# Mutating a nanobody against RidA

The target is the enamine deaminase RidA from Pseudonocardiaceae.

Target sequence: MGNITRINPPELHKTPGYHHITVAETGRTAYLAGQCPLDKEGNVVEGGLHAQIEAVAANALTALAAVGAKPSDVVRTHIYVVSTDGVSLGDAWAKLNESVIAEAFTTASTLLGVAQLGFSGQLIEVDLTAALP

Starting nanobody, numbered sequentially rather than by an antibody scheme: QVQLVETGGGLVQAGGSLRLSCAASGNISDMDFLGWYRQAPGKQRELVAAIFGTDFIGYADSVQGRFTISRDNAKNAVYLQMNSLTPEDTAVYFCNAIRFASGRGRRSRSYWGQGTQVTVSS

Computed backbone of the complex, before any changes:
């Protein structure tokens, strides 16, 4: 089992849930493709950002399970939200932190607003890196 | 377990003001997120104002400059001051508080109130 250590140096700002630094022991690493809010037929789910976040979270959980990982094994996240304002980024962060993969967001994380994502109507994409046991 | 109860909604004329209160049954000082959402008939619930951690505040563009979110940790309350109201602000307003996971046995916990109706007449 890999040992994962999460560190917030006191000289850096207090974070809203993530850690500034995540250290993983040497071992196998899973790099997930960016998880999109698609159903099994490849359609972007309806219902706006919150429904898409639920779909991304479910898809990410499925992908992690396929390699025997749990959200707590995630050591890096990148979160892309179609938005030009900070309230949409904050909404996405809040909803991800109450999702089925909420524990993934205790690690080193990057949250970005982007002009567009790859699928028509797509509002969010989450890519995860996990340290495998 | 935290329960949230919103009060302060009602009917108001356009241009008027209302102050919403969200009373928490427990400590809110360690919440990572405090937010006000609204949902108009036939529309998606949308975040209008939020506090992250202690001091990071954000507003939807549609309410910027008119709405102010605040908190009182001693009273376990979150507030939304709404000024210069328009009929487009008519909605049920919901308070949300989230304590994020810590990765060390503290699970994420999200709490929602049942909402308070705000109706802005022309």
């Amino acid at each position: 089992m890999g040992n994962i250590t999460r560190i917030n140096p006191p000289e850096l700002h207090k974070t809203p849930g993530y850690h500034h630094i995540t250290v993983a022991e040497t071992g196998r690493t899973a790099y997930l493709a960016g998880q999109c809010p698609l159903d099994k037929e490849g359609n972007v789910v309806e219902g706006g950002l919150h429904a898409q976040i639920e779909a991304v979270a479910a898809n990410a959980l499925t992908a992690l399970a396929a390699v025997g990982a749990k959200p707590s094994d995630v050591v890096r996240t990148h979160i892309y939200v179609v938005s030009t304002d900070g309230v949409s980024l904050g909404d996405a962060w809040a909803k991800l932190n109450e999702s089925v993969i909420a524990e993934a967001f205790t690690t080193a994380s990057t949250l970005l607003g982007v002009a567009q994502l790859g699928f028509s109507g797509q509002l969010i994409e989450v890519d995860l890196t996990a340290a495998l046991p | 377990q935290v329960q949230l109860v919103e009060t302060g909604g009602g009917l108001v004329q356009a241009g008027g003001s209302l102050r919403l209160s969200c009373a928490a049954s427990g400590n809110i000082s360690d919440m990572d997120f405090l937010g006000w959402y609204r949902q108009a008939p036939g529309k998606q619930r949308e975040l209008v104002a939020a506090i992250f951690g202690t001091d990071f505040i954000g507003y939807a563009d549609s309410v910027q400059g008119r709405f102010t979110i605040s908190r009182d940790n001693a009273k376990n309350a979150v507030y939304l001051q709404m000024n210069s109201l328009t009929p487009e602000d008519t909605a049920v307003y919901f308070c949300n508080a989230i304590r994020f996971a810590s990765g060390r046995g503290r699970r994420s916990r999200s709490y929602w109130g049942q909402g308070t109706q705000v109706t802005v007449s022309s």

All structures and effects on binding here are computed, not measured, and may be mistaken.

## 1. Ile98Pro and Ser102His

What happens when the nanobody's CDR3 loop takes Ile98Pro and Ser102His?

Prediction: The variant ranks far worse than the starting design, which remains the baseline. Ile98 rests against the target's helical Ala94 and Glu98, while Ser102 only grazes the target. With both mutated, no reliable pose emerges. Proline may distort the backbone and spoil that packing, though its effect is not isolated.

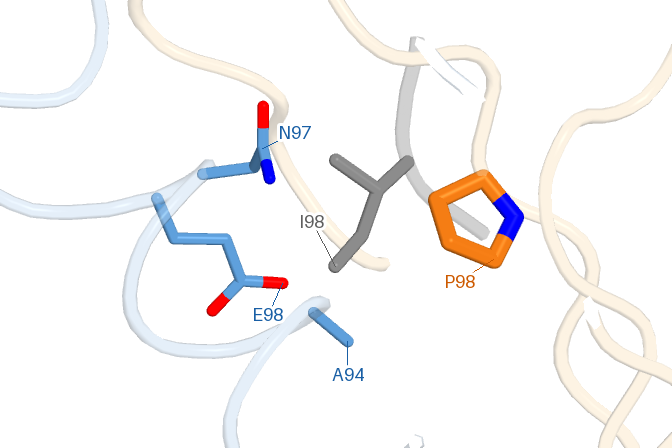
Ile98Pro, with the old side chain gray, the new one orange, and target Ala94, Asn97 and Glu98 blue. Throughout, dashed lines are the polar contacts of just the one model drawn; the text counts only contacts that most of the models share.

## 2. Gly53Ser

How does Gly53Ser in CDR2 fare?

Prediction: Predicted affinity is higher, and Ser53 joins the baseline. Glycine has no steady contact, whereas serine brushes target Pro16. Binder Thr54 now packs against target Thr15 and Pro16, and binder Asp61 against target Asp85, although binder Phe100 loses target Gly17. Being less flexible than glycine, serine may steady CDR2 against this target loop.

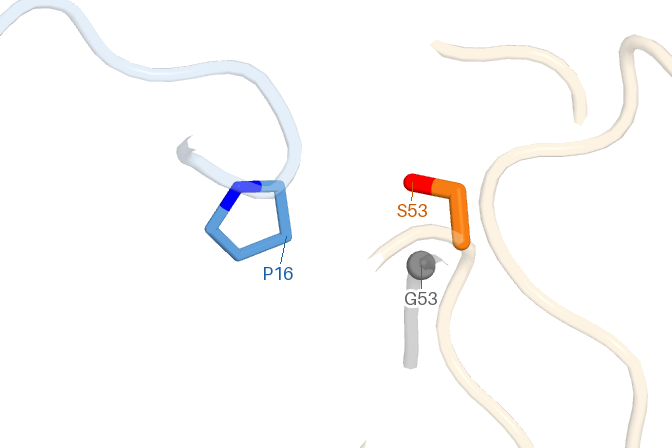
Gly53Ser with target Pro16.

## 3. Phe100Leu and Arg106Gln

What do Phe100Leu and Arg106Gln do together?

Prediction: By the model, binding is far less likely, and neither is kept. The ring of Phe100 lies against target Pro16, Trp93, Ala94 and Asn97, while Arg106 only skims target Glu103. The variant cannot be placed confidently. Losing the broad aromatic face is the likelier cause, but both mutations could contribute.

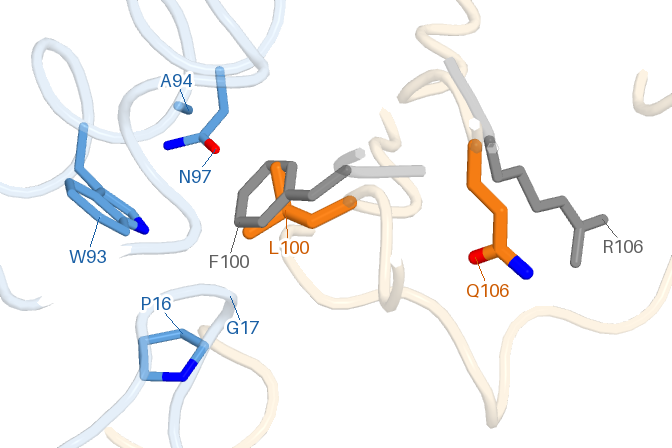
Phe100Leu and Arg106Gln with target Pro16, Gly17, Trp93, Ala94 and Asn97.

## 4. Ser102Arg and Arg104Glu

Does rearranging CDR3's charges with Ser102Arg and Arg104Glu matter?

Prediction: The ranking is about the same, so the baseline stays. Arg102 keeps serine's light touch on target Thr106 and also grazes target Gly17 and His19. Glu104 gives up arginine's faint contact with that histidine. Both positions seem peripheral enough to accept these charges.

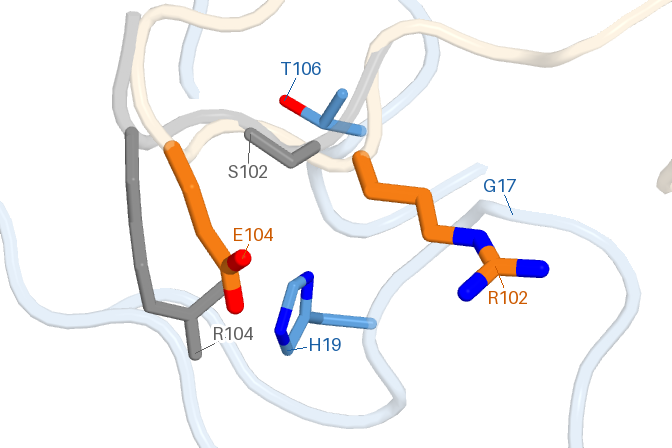
Ser102Arg and Arg104Glu with target Gly17, His19 and Thr106.

## 5. Phe52Leu

What follows from Phe52Leu in CDR2?

Prediction: Predicted affinity is lower, and Phe52 stays. Its ring packs against Gly90 and Trp93 on the target helix, whereas leucine meets target Pro16 instead. A backbone hydrogen bond from binder Asp61 to target Asp85 also disappears. A flat ring probably covers the surface left open by the target's glycine better than a branched chain does.

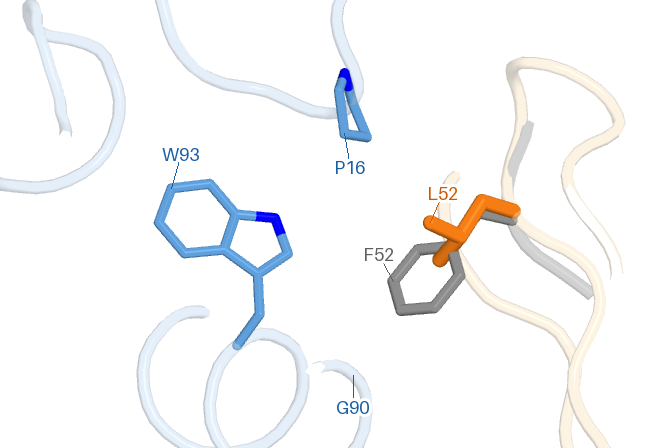
Phe52Leu with target Pro16, Gly90 and Trp93.

## 6. Ser108Ala

What is the effect of removing a CDR3 hydroxyl through Ser108Ala?

Prediction: Modelled affinity is essentially unchanged, and the baseline keeps serine. Ser108 hydrogen-bonds to the backbone of target Asn97; alanine merely brushes target Asn97, Glu98 and Ala102. The bond appears dispensable, perhaps because water can replace it.

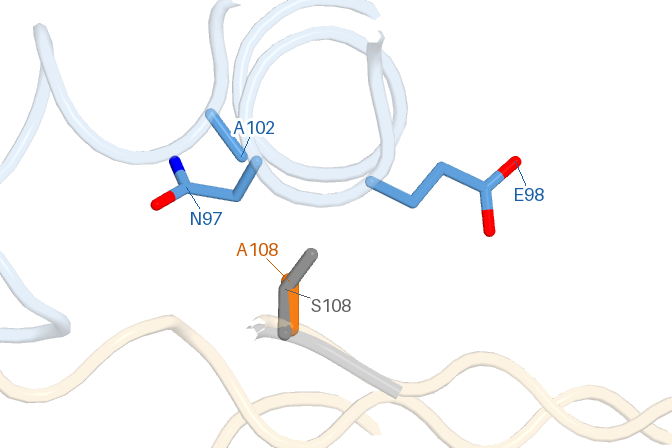
Ser108Ala with target Asn97, Glu98 and Ala102.

## 7. Tyr59Trp and Arg106Ser

How does Tyr59Trp in CDR2 combine with Arg106Ser in CDR3?

Prediction: This pair ranks far worse and is dropped. Tyr59 grazes target Gly86 and Val87, tryptophan only Val87, and Ser106 loses arginine's slight touch on target Glu103. Binder Asp61 loses its packing and backbone hydrogen bond with target Asp85. That loss may outweigh new contacts from binder Phe52 to target Pro16 and binder Gly105 to target Glu103, but neither mutation can be singled out.

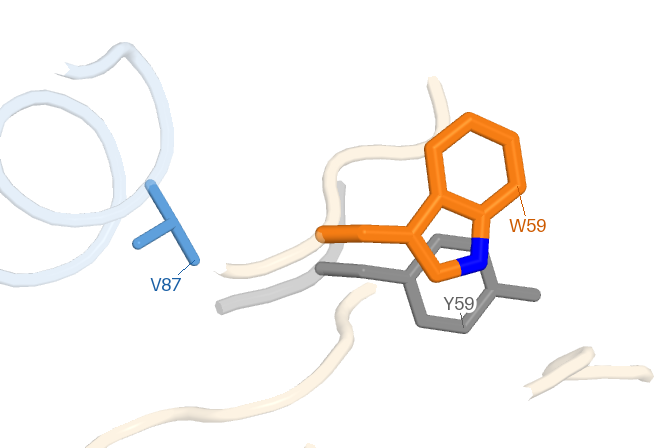
Tyr59Trp with target Val87.

## 8. Phe100Leu and Ser108Asn

What if Phe100Leu comes with Ser108Asn?

Prediction: Predicted affinity is far lower, so the baseline stands. Phe100's packing around target Trp93 and Ser108's bond to target Asn97 give way to a complex with no dependable pose. Since alanine is tolerated at 108, suspicion falls on Leu100, although the larger asparagine could also interfere.

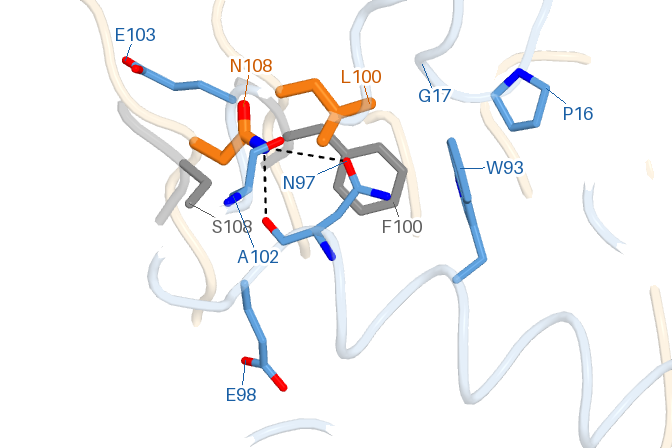
Phe100Leu and Ser108Asn with target residues including Pro16, Trp93, Asn97 and Glu98.

## 9. Ser102Leu

Where does Ser102Leu alone rank?

Prediction: It ranks worse, and serine is retained. Either residue makes only glancing contact with target Thr106, so the contacts do not explain the result.

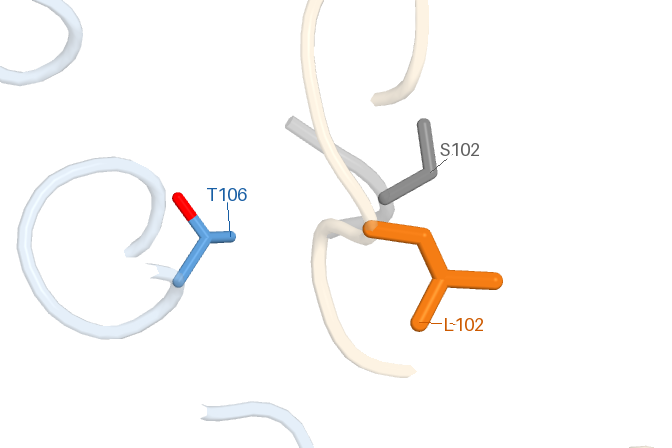
Ser102Leu with target Thr106.

## 10. Phe33Val and Ser110Arg

What comes of Phe33Val in CDR1 plus Ser110Arg in CDR3?

Prediction: The model finds this variant far less likely to bind, and it is set aside. In the baseline, Phe33 covers target Ala94, and Ser110 packs against and hydrogen-bonds to target Glu98. No convincing pose remains afterward. Valine may be too short to reach the helix, arginine too bulky beside it, or both.

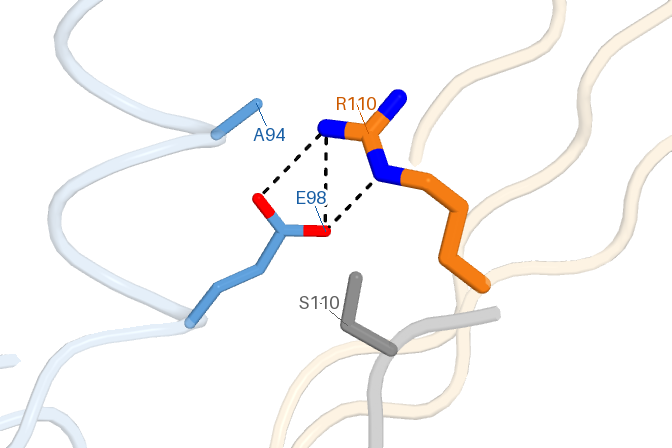
Ser110Arg with target Ala94 and Glu98.

## 11. Ala101Glu and Ser110Arg

And if Ser110Arg is paired with Ala101Glu?

Prediction: The ranking is far worse, and neither carries forward. Ala101 normally sits against target Glu103, and Ser110 against target Glu98; the variant's placement is uncertain. The new glutamate may repel target Glu103, while arginine may crowd target Glu98 despite their opposite charges.

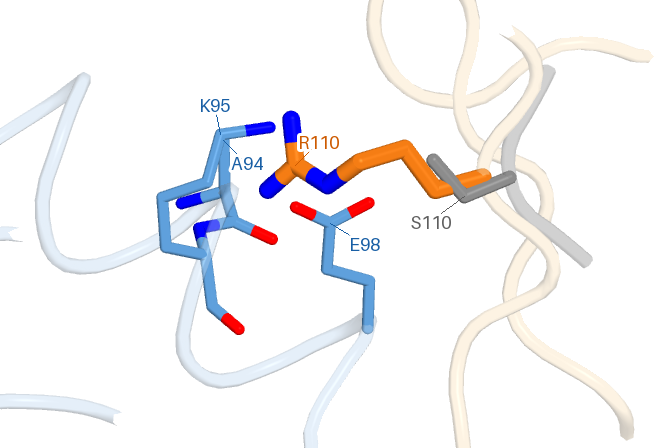
Ser110Arg, overlaid on the earlier design's pose, with target Ala94, Lys95 and Glu98.

## 12. Ser53Trp and Asn96Arg

How does the nanobody respond to Ser53Trp and Asn96Arg?

Prediction: Computed affinity is much lower, leaving the baseline in place. Ser53 lightly touches target Pro16, and Asn96 hydrogen-bonds to target Lys95, but the variant has no trustworthy pose. Tryptophan could crowd the target loop, and arginine would bring positive charge near the lysine. Either might be responsible.

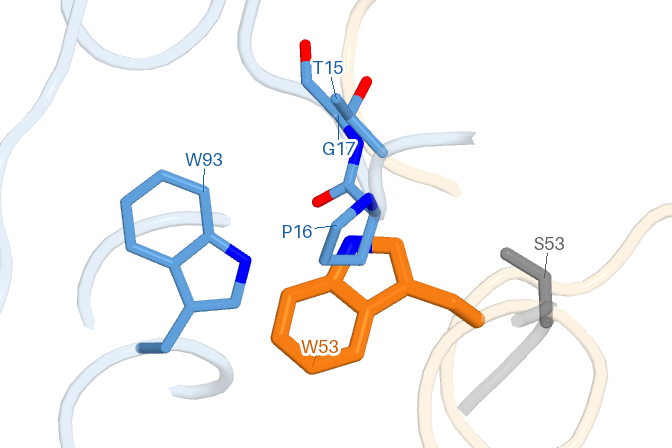
Ser53Trp, overlaid on the earlier design's pose, with target Thr15, Pro16, Gly17 and Trp93.

## 13. Thr54Asn and Arg109Gly

What do Thr54Asn in CDR2 and Arg109Gly in CDR3 change?

Prediction: The variant ranks better, and both mutations enter the baseline. Asn54 keeps threonine's packing against target Lys14, Thr15 and Pro16, and its amide adds a hydrogen bond to the Lys14 backbone. Binder Phe52 gains target Pro16, while binder Ser108 loses its bond to target Asn97. The new bond is a plausible cause. Position 109 has no steady contact before or after, but glycine there could help by reshaping CDR3.

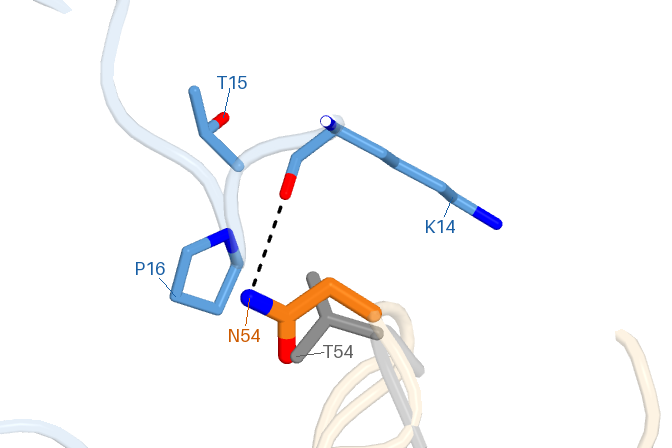
Thr54Asn with target Lys14, Thr15 and Pro16.

## 14. Ser102Asp and Ser110Gly

How do Ser102Asp and Ser110Gly compare with this baseline?

Prediction: They rank about level with it and are not adopted. Asp102 grazes target His19 as well as Thr106. Gly110 loses serine's hydrogen bond to target Glu98 and hardly reaches it, while target Lys95 trades binder Tyr37 for Trp112 as a packing partner. The Ser110 bond thus seems nonessential, at least in this pairing.

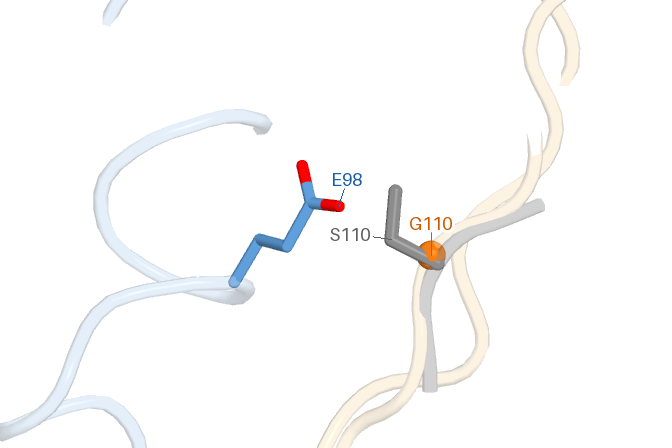
Ser110Gly with target Glu98.

## 15. Phe33Leu

What does Phe33Leu do by itself?

Prediction: Binding becomes far less likely, by the model, so Phe33 remains. Phenylalanine lies against target Ala94, and with leucine the nanobody finds no reliable placement. Hydrophobicity alone appears insufficient: the ring's reach or flat shape probably matters, either against the helix or in supporting the binder's loops.

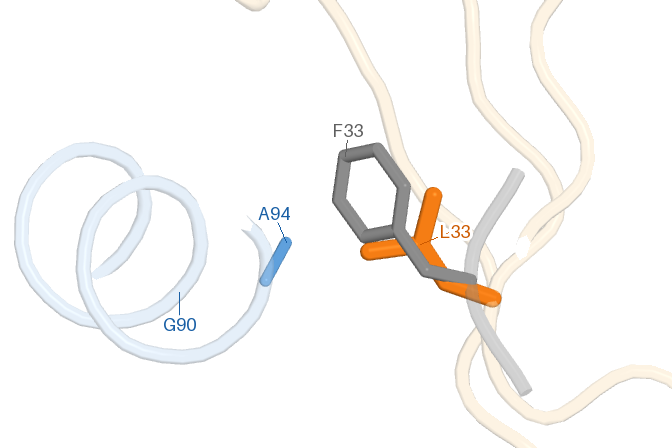
Phe33Leu with target Gly90 and Ala94.

## 16. Gly58Phe and Ile98Val

What results from Gly58Phe in CDR2 alongside Ile98Val?

Prediction: Predicted affinity is far lower, and both are discarded. Gly58 skims target Val87, whereas phenylalanine packs against target Gly86, whose backbone loses its hydrogen bond with binder Asp61. The shorter Val98 only brushes target Ala94, Lys95 and Glu98, giving up isoleucine's packing. Added bulk at one site and a gap at the other could both contribute.

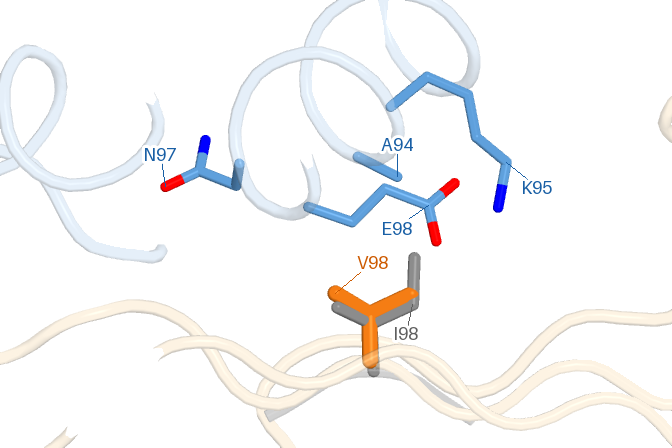
Ile98Val with target Ala94, Lys95, Asn97 and Glu98.

## 17. Phe100Tyr and Ser110Thr

How do Phe100Tyr and Ser110Thr, adding a hydroxyl and a methyl, fare?

Prediction: They rank far worse, and the baseline holds. Phe100 nestles among target Pro16, Trp93, Ala94 and Asn97, and Ser110 bonds to target Glu98, but the variant cannot be positioned with confidence. The hydroxyl may be costly to bury, or threonine's branch may not fit.

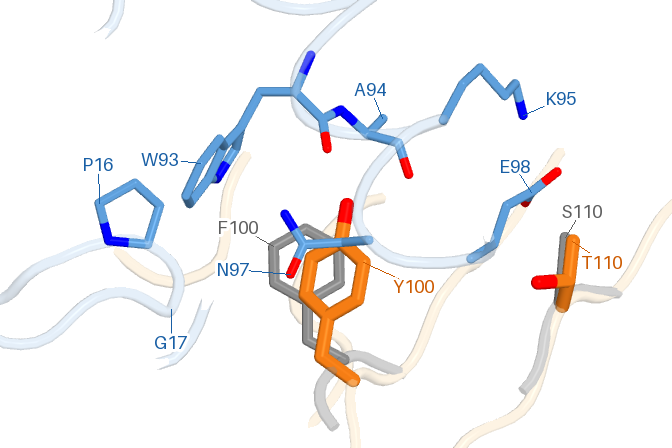
Phe100Tyr and Ser110Thr, overlaid on the earlier design's pose, with target residues including Pro16, Trp93, Asn97 and Glu98.

## 18. Ile98Leu and Phe100Trp

What happens with Ile98Leu and Phe100Trp?

Prediction: Modelled affinity is much lower, and neither is kept. Leu98 preserves the packing against target Ala94 and Glu98. Trp100 retains target Ala94 and Asn97 but loses Pro16 and Trp93. Binder Tyr37 and Ala101 stop packing against target Lys95 and Glu103, respectively, and binder Asp61 loses its bond to target Gly86. The larger ring may shift the interface, though leucine could share the blame.

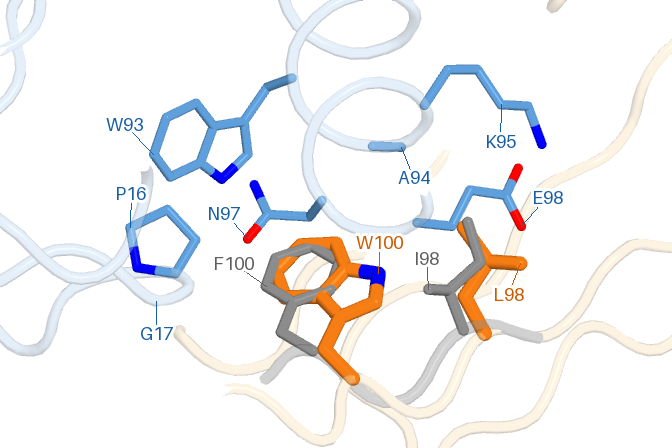
Phe100Trp and Ile98Leu with target residues including Pro16, Trp93, Ala94 and Glu98.

## What does this target want from a binder?

The best design carries Gly53Ser, Thr54Asn and Arg109Gly. It ranks far better than the start, with a confidently predicted interface.

Final sequence: QVQLVETGGGLVQAGGSLRLSCAASGNISDMDFLGWYRQAPGKQRELVAAIFSNDFIGYADSVQGRFTISRDNAKNAVYLQMNSLTPEDTAVYFCNAIRFASGRGRRSGSYWGQGTQVTVSS

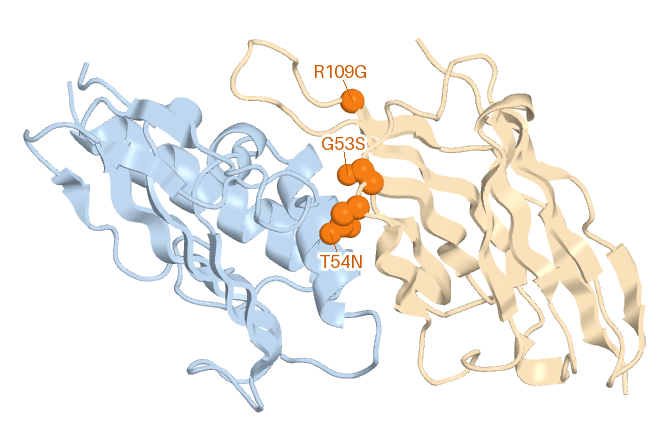
The final complex, with the target pale blue, the binder pale orange and side chains that differ from the start as orange spheres.

The predictions favor closely fitted hydrophobic side chains against the target helix around Gly90, Trp93 and Ala94: phenylalanine at binder positions 33, 52 and 100, and isoleucine at 98. Single mutations support Phe33 and Phe52, while the evidence for Ile98 and Phe100 comes from pairs.

Beside the target's Lys14 to Pro16 loop, they favor small polar residues, with binder Asn54 and the backbone of Ser53 both hydrogen-bonding to Lys14 in the final model. That model also has hydrogen bonds from binder Tyr37, Asp61 and Asn96 to target Asp91, the Gly86 backbone and Lys95, respectively.

The predictions argue against leucine at binder positions 33, 52 and 102 and, less certainly, against replacing Ile98 or Phe100, adding bulk at 53, 58, 59 or 110, or placing like charges beside target Lys95 and Glu103. Charge at binder positions 102 and 104 and the hydroxyls at 108 and 110 appear to matter much less.